# A nanobody on a Panicum thioredoxin domain

The binder covers a surface made mostly of loops, including the tryptophan-cysteine-glycine-proline motif of a thioredoxin domain-containing protein from Panicum. Nothing here is measured: structures and binding effects alike are computed.

Target sequence: MGCCGSSAVDAEEHLDYSAGKVTIIPDLKCWERKLDEANELGQTVVVKFSATWCGPCRNAAPLFAELSLKHSDLVFVSIDVDELPELVTQFDIRATPTFIFMRDKKEIDKLVGGNQEDLQRKFDPYCQEK

Starting nanobody: QVQLVESGGGLVQSGDSLRLSCTASGRSVSELKMGWYRQAPGKRRELVADISIDGSINYADSVKGRFTISRDNTKDTVYLQMNSLKPEDTAVYYCNAKDEDLNVAYWGKGTQVTVSS

In silico complex, binder last:
């Protein structure tokens, strides 16, 4: 297995990313490597901060996975707030799910909550139409 | 947009009581499912108690009969009365608020409860 594991159902079957290309980040080393790789390719990273005890996070997981296929030039990752509290502090995460968009290792956009319409709307700038 | 601030934690002895408070701003507590979670050293965060919008209450088995959750809508505050405390209740206690329409759970920074034997 590489630095970051392949996308799949979370260990407790609470976060179902099986329909897409979402990378679950297990530690800070994997996080830093994933950001470095995306930066080298000029890719935007979409980060979902989640928790296994969080119903709203489970509700948002299928759409997040679907979006990862639709926007294959973006990098989709999932962070468990209990596993990586350093990142929770860094990004001042006070709600889950929270989605952080990153470019050049910097936050460029943020969505708090997994409302389906709000989440879909955040991807309007990355659609080729218009 | 919702901010939760916990207070009332501290160091107590086994058998003591403690009352935690969580004050919400940005939204009324009457509009949210409010609750308390805790995280002990080396463990994952777990539900302790919650109170639904309609007033329905749930407790974790480990605290039933000892802890009581309540809410005061006029002060936008939720309480956790903790009686007969045990060393295994030692944890950081987090206030939590859930909004189904926004599909989100908000939580505060937590308050430490330490129970010495």
């Amino acid at each position: 297995m590489g630095c970051c594991g392949s996308s799949a159902v979370d260990a407790e079957e609470h976060l179902d990313y099986s329909a897409g290309k979402v990378t679950i980040i297990p530690d800070l080393k994997c996080w830093e490597r994933k950001l470095d790789e995306a930066n080298e390719l000029g890719q935007t990273v979409v980060v979902k901060f989640s928790a296994t005890w969080c119903g709203p996070c489970r509700n948002a997981a299928p759409l997040f996975a679907e979006l990862s296929l639709k926007h294959s030039d973006l990098v989709f990752v999932s962070i468990d707030v209990d596993e990586l509290p350093e990142l929770v502090t860094q990004f001042d995460i006070r709600a889950t799910p929270t989605f952080i968009f990153m470019r050049d290792k910097k936050e460029i956009d943020k969505l708090v909550g997994g409302n389906q319409e709000d989440l879909q709307r955040k991807f309007d700038p990355y659609c080729q139409e218009k | 947009q919702v901010q939760l601030v916990e207070s009332g934690g501290g160091l107590v002895q086994s058998g003591d009581s403690l009352r935690l408070s969580c004050t919400a701003s940005g939204r009324s507590v009457s509009e949210l499912k409010m609750g308390w979670y805790r995280q002990a050293p080396g463990k994952r965060r777990e539900l302790v108690a919650d109170i639904s919008i309609d007033g329905s209450i749930n407790y974790a088995d480990s605290v039933k009969g000892r802890f009581t959750i309540s809410r005061d809508n006029t002060k936008d505050t939720v309480y956790l009365q903790m009686n007969s405390l045990k060393p295994e209740d030692t944890a950081v206690y987090y206030c939590n608020a859930k909004d189904e329409d926004l599909n989100v759970a908000y939580w505060g920074k937590g308050t430490q409860v330490t129970v010495s034997s």

Numbering is sequential along each chain, not an antibody scheme, and "position" always refers to the binder. Its CDR3 loop bonds to the target's backbone, while framework W107 nestles against target W53 and its neighbours. Each variant is compared with the working design, the best so far.

## CDR3 along the target's loops

Binder E31, in CDR1, has no lasting contact. D101 hydrogen-bonds to target N115, N103 to target P56, N59 and G114, and A105 pairs backbones with target T96. Keep or toss E to D at position 31, D to E at 101, N to D at 103 and A to D at 105?

Either: predicted binding hardly moves, so the working design stands. Binder D103 loses the side-chain hydrogen bonds, while D105 reaches target P56, perhaps compensating.

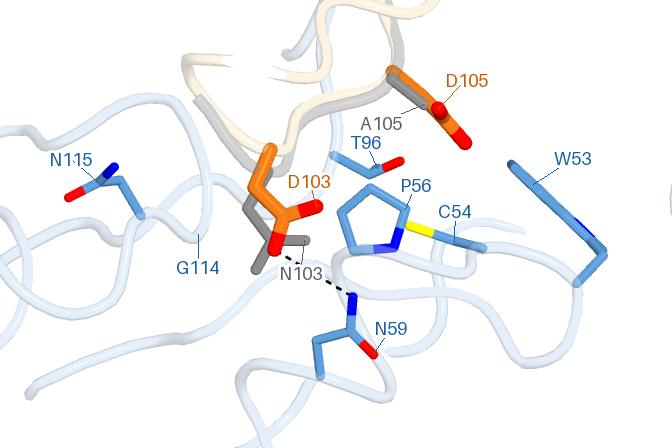
N to D at position 103 and A to D at 105 near target P56 and T96, with old side chains gray, new ones orange and target residues blue. In every panel, a dashed line is a polar contact in that particular model; the text follows the consensus of the predictions, so the two can differ.

Binder D101 bonds to target N115, L102 and A105 pair with target backbone, and Y106 rests against target A95. Do D to N at position 101, L to I at 102, A to G at 105 and Y to L at 106 damage binding?

They do; predicted binding suffers badly. No reliable placement emerges, so contacts cannot explain why.

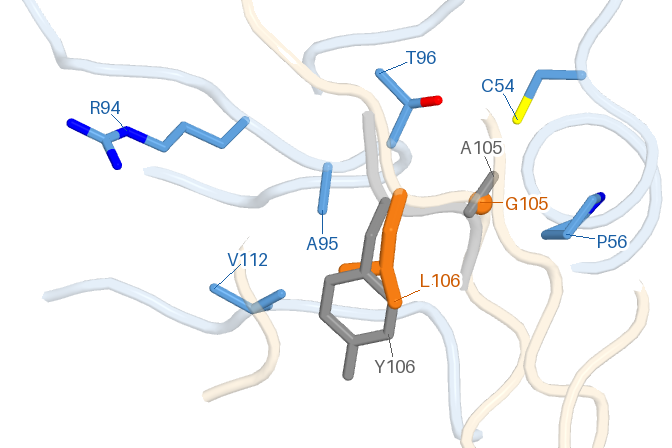
A to G at position 105 and Y to L at 106, near target A95 and T96.

With the same contacts at stake, how would you describe the impact of D to V at position 101, L to I at 102, A to S at 105 and Y to Q at 106?

Strongly negative, most likely. Backbone pairing survives, but binder V101 only grazes target N115, and W107 loses target V81. Glutamine still reaches target A95, though it may cover that nonpolar spot less well than a ring.

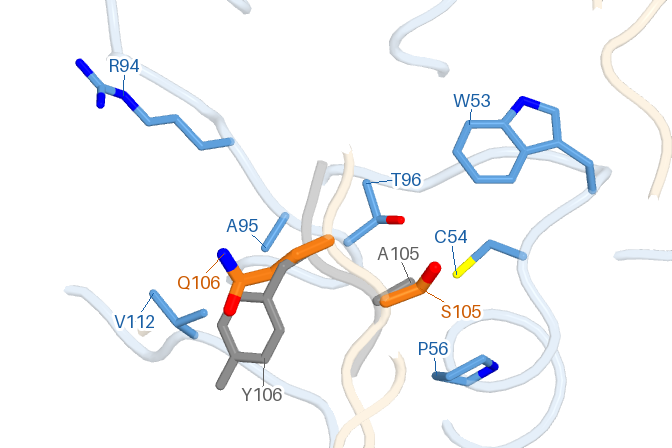
A to S at position 105 and Y to Q at 106, near target A95 and T96.

Binder K33, in CDR1, has no lasting contact; L102, N103 and A105 bond to target backbone. Do K to T at position 33, L to E at 102, N to D at 103 and A to D at 105 improve binding?

No, the prediction is roughly neutral. Positions 101 and 102 lose their hydrogen bonds, while binder D105 settles against target C54 and P56, possibly offsetting that.

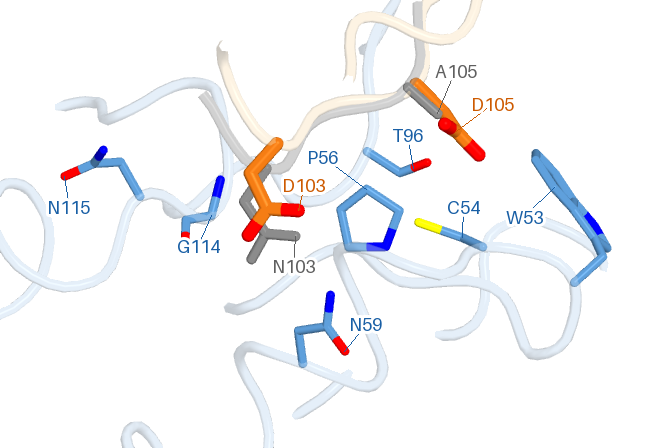
N to D at position 103 and A to D at 105, near target C54, P56 and G114.

Binder D101 and L102 bond to target N115; V104 and Y106 touch target G113 and A95. What are D to G at position 101, L to Q at 102, V to P at 104 and Y to N at 106 likely to do?

Greatly diminish predicted binding. The complex is too uncertain to read, though proline could distort a stretch that pairs through its backbone.

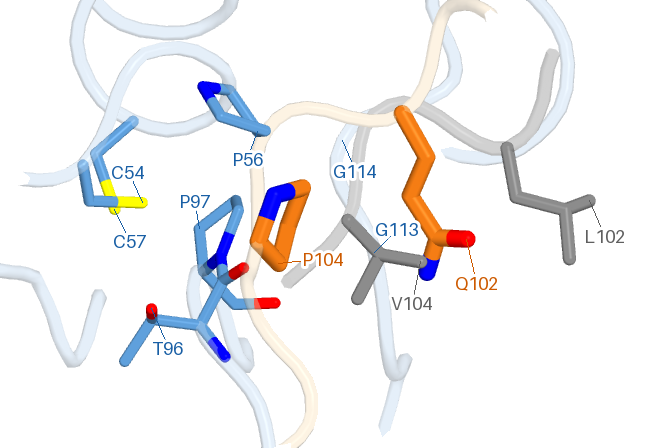
V to P at position 104 and L to Q at 102, overlaid on the working design's pose near target G113 and G114.

## The stretch facing target G114 and N115

Binder N103 bonds to target P56, N59 and G114, and Y106 covers target A95. Keep or toss N to D at position 103 with Y to M at 106?

Toss; predicted binding worsens. Methionine still touches target A95, but binder D103 loses the side-chain hydrogen bonds and D101 releases target N115. Aspartate also appears in neutral variants, so suspicion falls on the lost ring or the absence of binder D105.

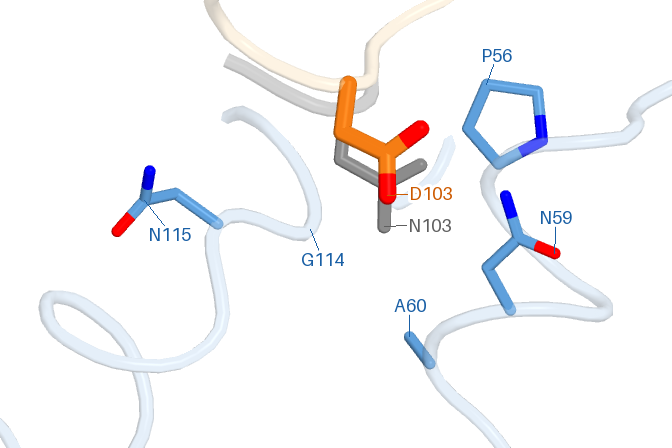
N to D at position 103, near target P56, N59 and G114.

Binder D101, L102 and N103 bond around target G114 and N115, and Y106 meets target A95. Do D to Q at position 101, L to I at 102, N to G at 103 and Y to S at 106 damage binding?

They do, severely, in the prediction. No trustworthy arrangement appears; stripping away an amide and a ring together may leave too little to hold the loop.

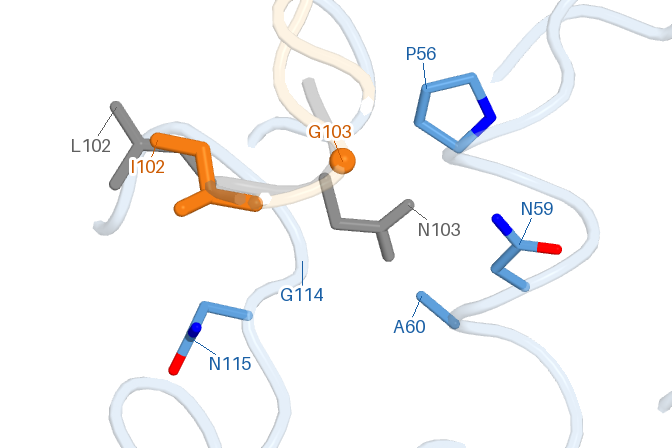
N to G at position 103 and L to I at 102, overlaid on the working design's pose near target N59 and G114.

Binder D101 through V104 run along target G113 to N115. How would you describe the impact of D to S at position 101, L to A at 102, N to D at 103 and V to P at 104?

Very negative for predicted binding. Binder P104 touches target A95, V112 and G113, but the backbone pairing at positions 102 and 103 disappears. The extra packing apparently cannot replace it.

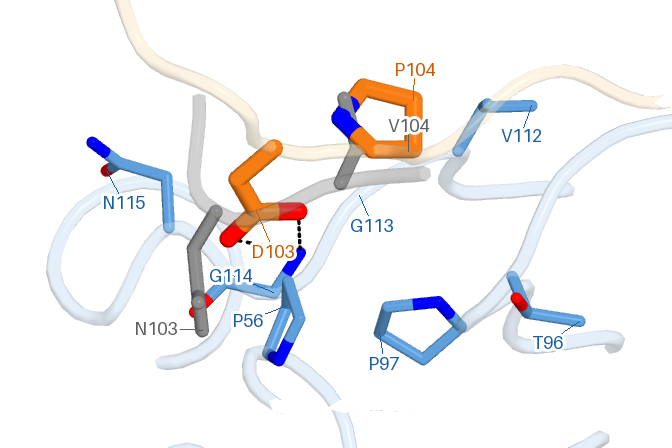
N to D at position 103 and V to P at 104, near target V112, G113 and G114.

Binder D101 bonds to target N115, and L102 to target G114 and N115. Do D to E at position 101 and L to M at 102 improve binding?

No, predicted binding is about level, and the starting design remains. These bonds persist, probably because they rely on backbone atoms and both replacements are conservative.

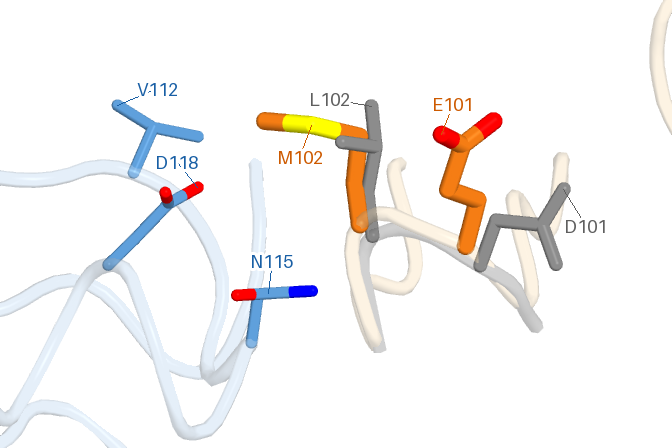
L to M at position 102 and D to E at 101, near target V112 and N115.

## CDR3 around target W53 and P56

Binder K98 has no lasting contact; L102, N103 and A105 bond to target backbone. What are K to L at position 98, L to D at 102, N to D at 103 and A to D at 105 likely to do?

Enhance predicted binding, making this the working design. Binder L98 meets target P56, D105 lies against target W53 and P56, and D103 bonds to target N59. Binder D102 pairs only with target N115. The aspartates at 103 and 105 appear together in neutral variants, so leucine on the nonpolar proline ring is a plausible contributor, though it is not isolated.

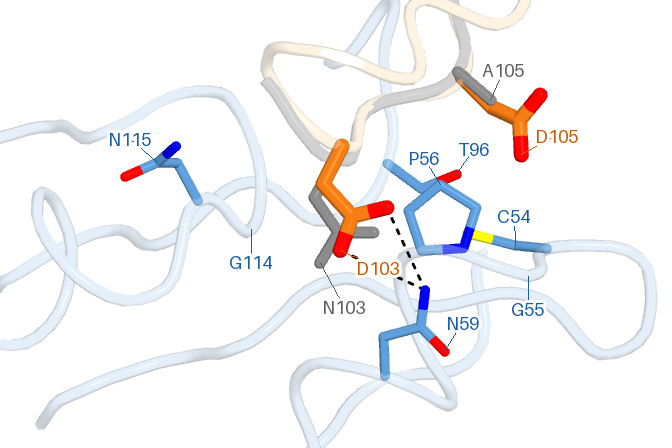
N to D at position 103 and A to D at 105, near target P56, N59 and T96.

Binder D102 bonds to target N115 and D103 to target N59 and G114; V104 and Y106 touch target G113 and A95. Keep or toss D to N at position 102, D to N at 103, V to D at 104 and Y to W at 106?

Toss; predicted binding falls steeply. Binder N103 regains its original bonds and W106 reaches target V112, but N102 loses its pairing. Binder D104 bonds to target G114, yet sheltering a charge where valine sat may cost more than that bond returns.

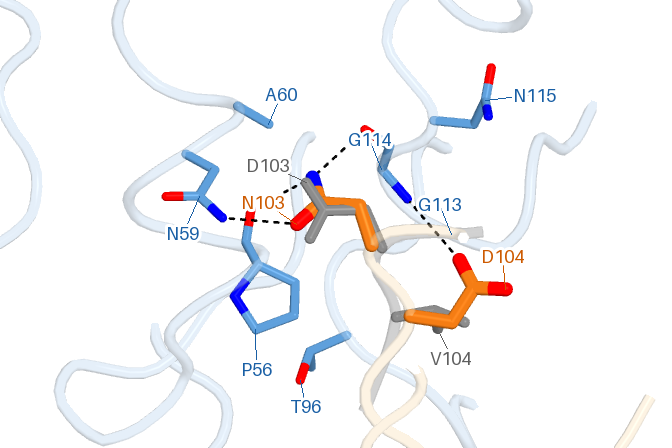
D to N at position 103 and V to D at 104, near target N59, G113 and G114.

Binder L98, D103 and D105 surround target P56, while D101 brushes target N115. Do L to D at position 98, D to T at 101, D to L at 103 and D to G at 105 damage binding?

They do; the predicted loss is large. Backbone pairing holds at 103 and 105, but these positions all let go of target P56, and the bond to target N59 vanishes. Pairing alone seems insufficient.

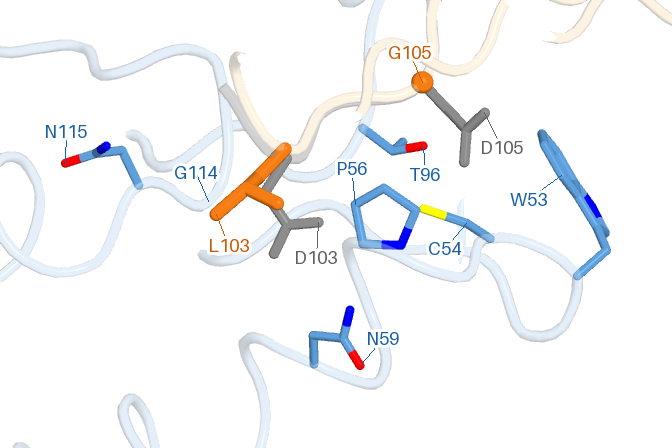
D to L at position 103 and D to G at 105, near target W53, P56 and N59.

Binder L98 touches target P56, and D105 touches target W53 and P56. How would you describe the impact of L to F at position 98 with D to G at 105?

Negative, most likely. Phenylalanine still reaches target P56, while glycine retains only the pairing with target T96. The missing side chain, or added flexibility, may be responsible.

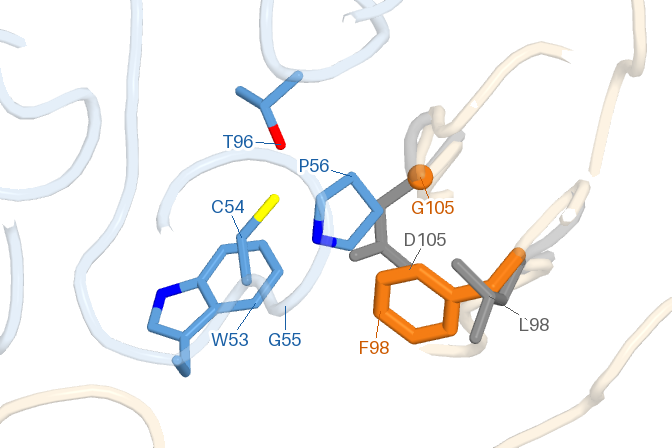
D to G at position 105 and L to F at 98, near target W53 and P56.

Binder N96 skims target W53, D103 bonds to target N59, V104 touches target G113, and D105 meets target W53 and P56. Do N to I at position 96, D to E at 103, V to W at 104 and D to Y at 105 improve binding?

No, predicted binding is far worse. The new rings add target V112 and C54, but binder E103 loses target P56 and N59, and I96 makes no lasting contact. Bulk may crowd this stretch.

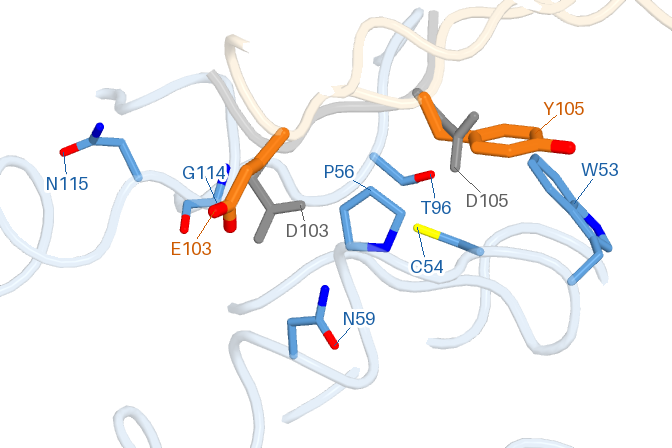
D to Y at position 105 and D to E at 103, near target W53, C54 and P56.

## CDR1, CDR2 and the flanks of CDR3

Binder K33 in CDR1 and S52 in CDR2 have no lasting target contact. What are K to I at position 33 and S to D at 52 likely to do?

Enhance predicted binding; both join the working design. Neither new residue engages the target, so contacts do not explain the gain.

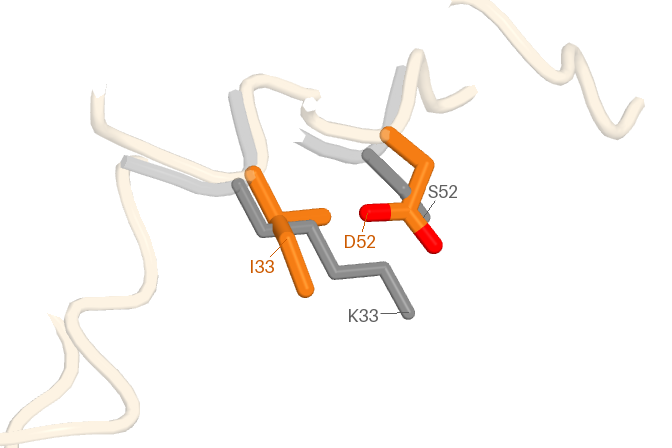
K to I at position 33 and S to D at 52, with no target residue close enough to draw.

Binder N96 skims target W53, and V104 rests on target G113. Keep or toss N to W at position 96 with V to A at 104?

Toss; predicted binding drops sharply. Both new residues make only glancing contact. Despite gains elsewhere, binder D103 loses target N59 and W107 loses target V88, suggesting that the loop shifts.

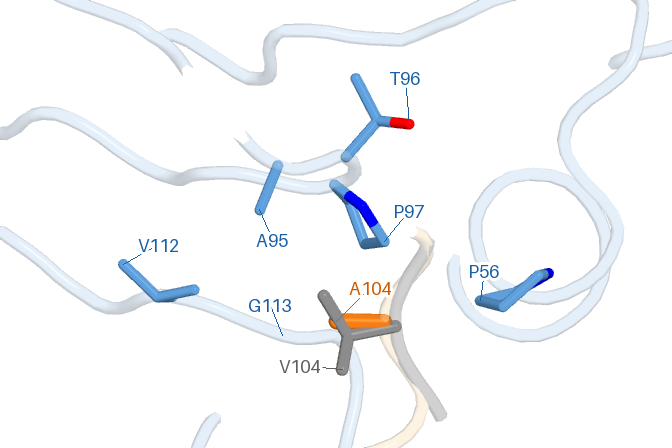
V to A at position 104, near target P56, T96 and G113.

Binder D101 and D102 brush target N115, D103 bonds to target N59 and G114, and V104 touches target G113. Do D to E at position 101, D to Y at 102, D to T at 103 and V to P at 104 damage binding?

They do, heavily, according to the prediction. Binder Y102 pairs with target N115 and P104 adds target A95 and V112, but T103 loses its bonds. Again, proline may disturb the neighbouring backbone.

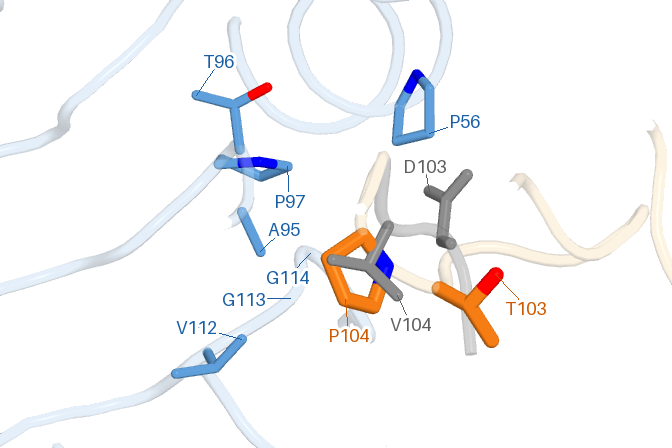
V to P at position 104 and D to T at 103, near target V112, G113 and G114.

Binder L98 touches target P56, while D102 skims target G113 to N115. How would you describe the impact of L to A at position 98 with D to N at 102?

Negative for predicted binding. Binder N102 stays peripheral, but A98 falls short of target P56 and D105 loses target W53. Lost packing is the likelier cause, though the lost charge could matter.

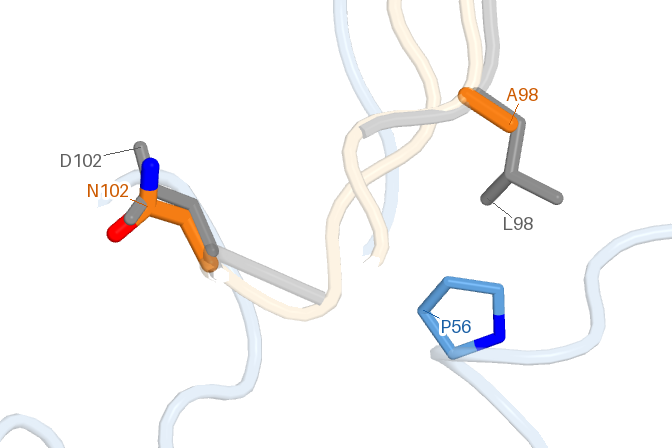
D to N at position 102 and L to A at 98, near target P56.

## The whole interface

The best design carries binder I33, D52, L98, D102, D103 and D105. Its modelled interface is confident, and its predicted binding far exceeds the start's.

Final nanobody: QVQLVESGGGLVQSGDSLRLSCTASGRSVSELIMGWYRQAPGKRRELVADIDIDGSINYADSVKGRFTISRDNTKDTVYLQMNSLKPEDTAVYYCNALDEDDDVDYWGKGTQVTVSS

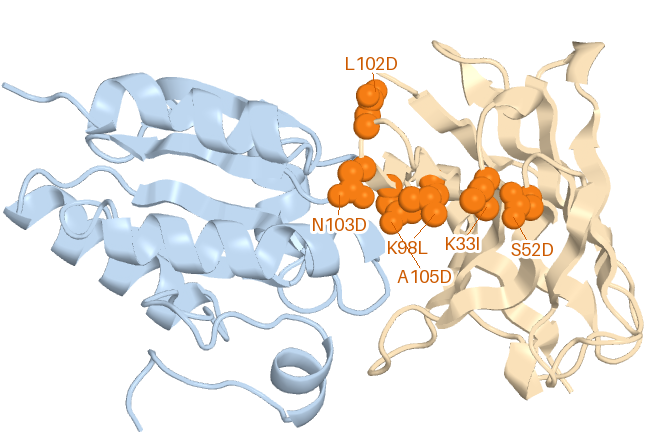
The final complex, with the target pale blue, the binder pale orange and changed side chains as orange spheres.

The predictions favor a CDR3 that pairs with target G114 and T96 through positions 103 and 105. They favor a short polar side chain at 103 reaching target N59, with leucine at 98 and aspartate at 105 covering target P56. Valine at 104 and tyrosine at 106 are best retained: every variant replacing either fares worse, though always alongside other replacements. Positions 101 and 102 tolerate conservative changes.

The framework, never varied, also carries the modelled interface. Binder Y37, R45 and W107 gather around target W53, and R44 and R45 form salt bridges with target D10 and D82. The predictions discourage proline at 104, glycine at 105, a side chain at 98 that misses target P56, and extra bulk gained at the expense of the bonds at 103.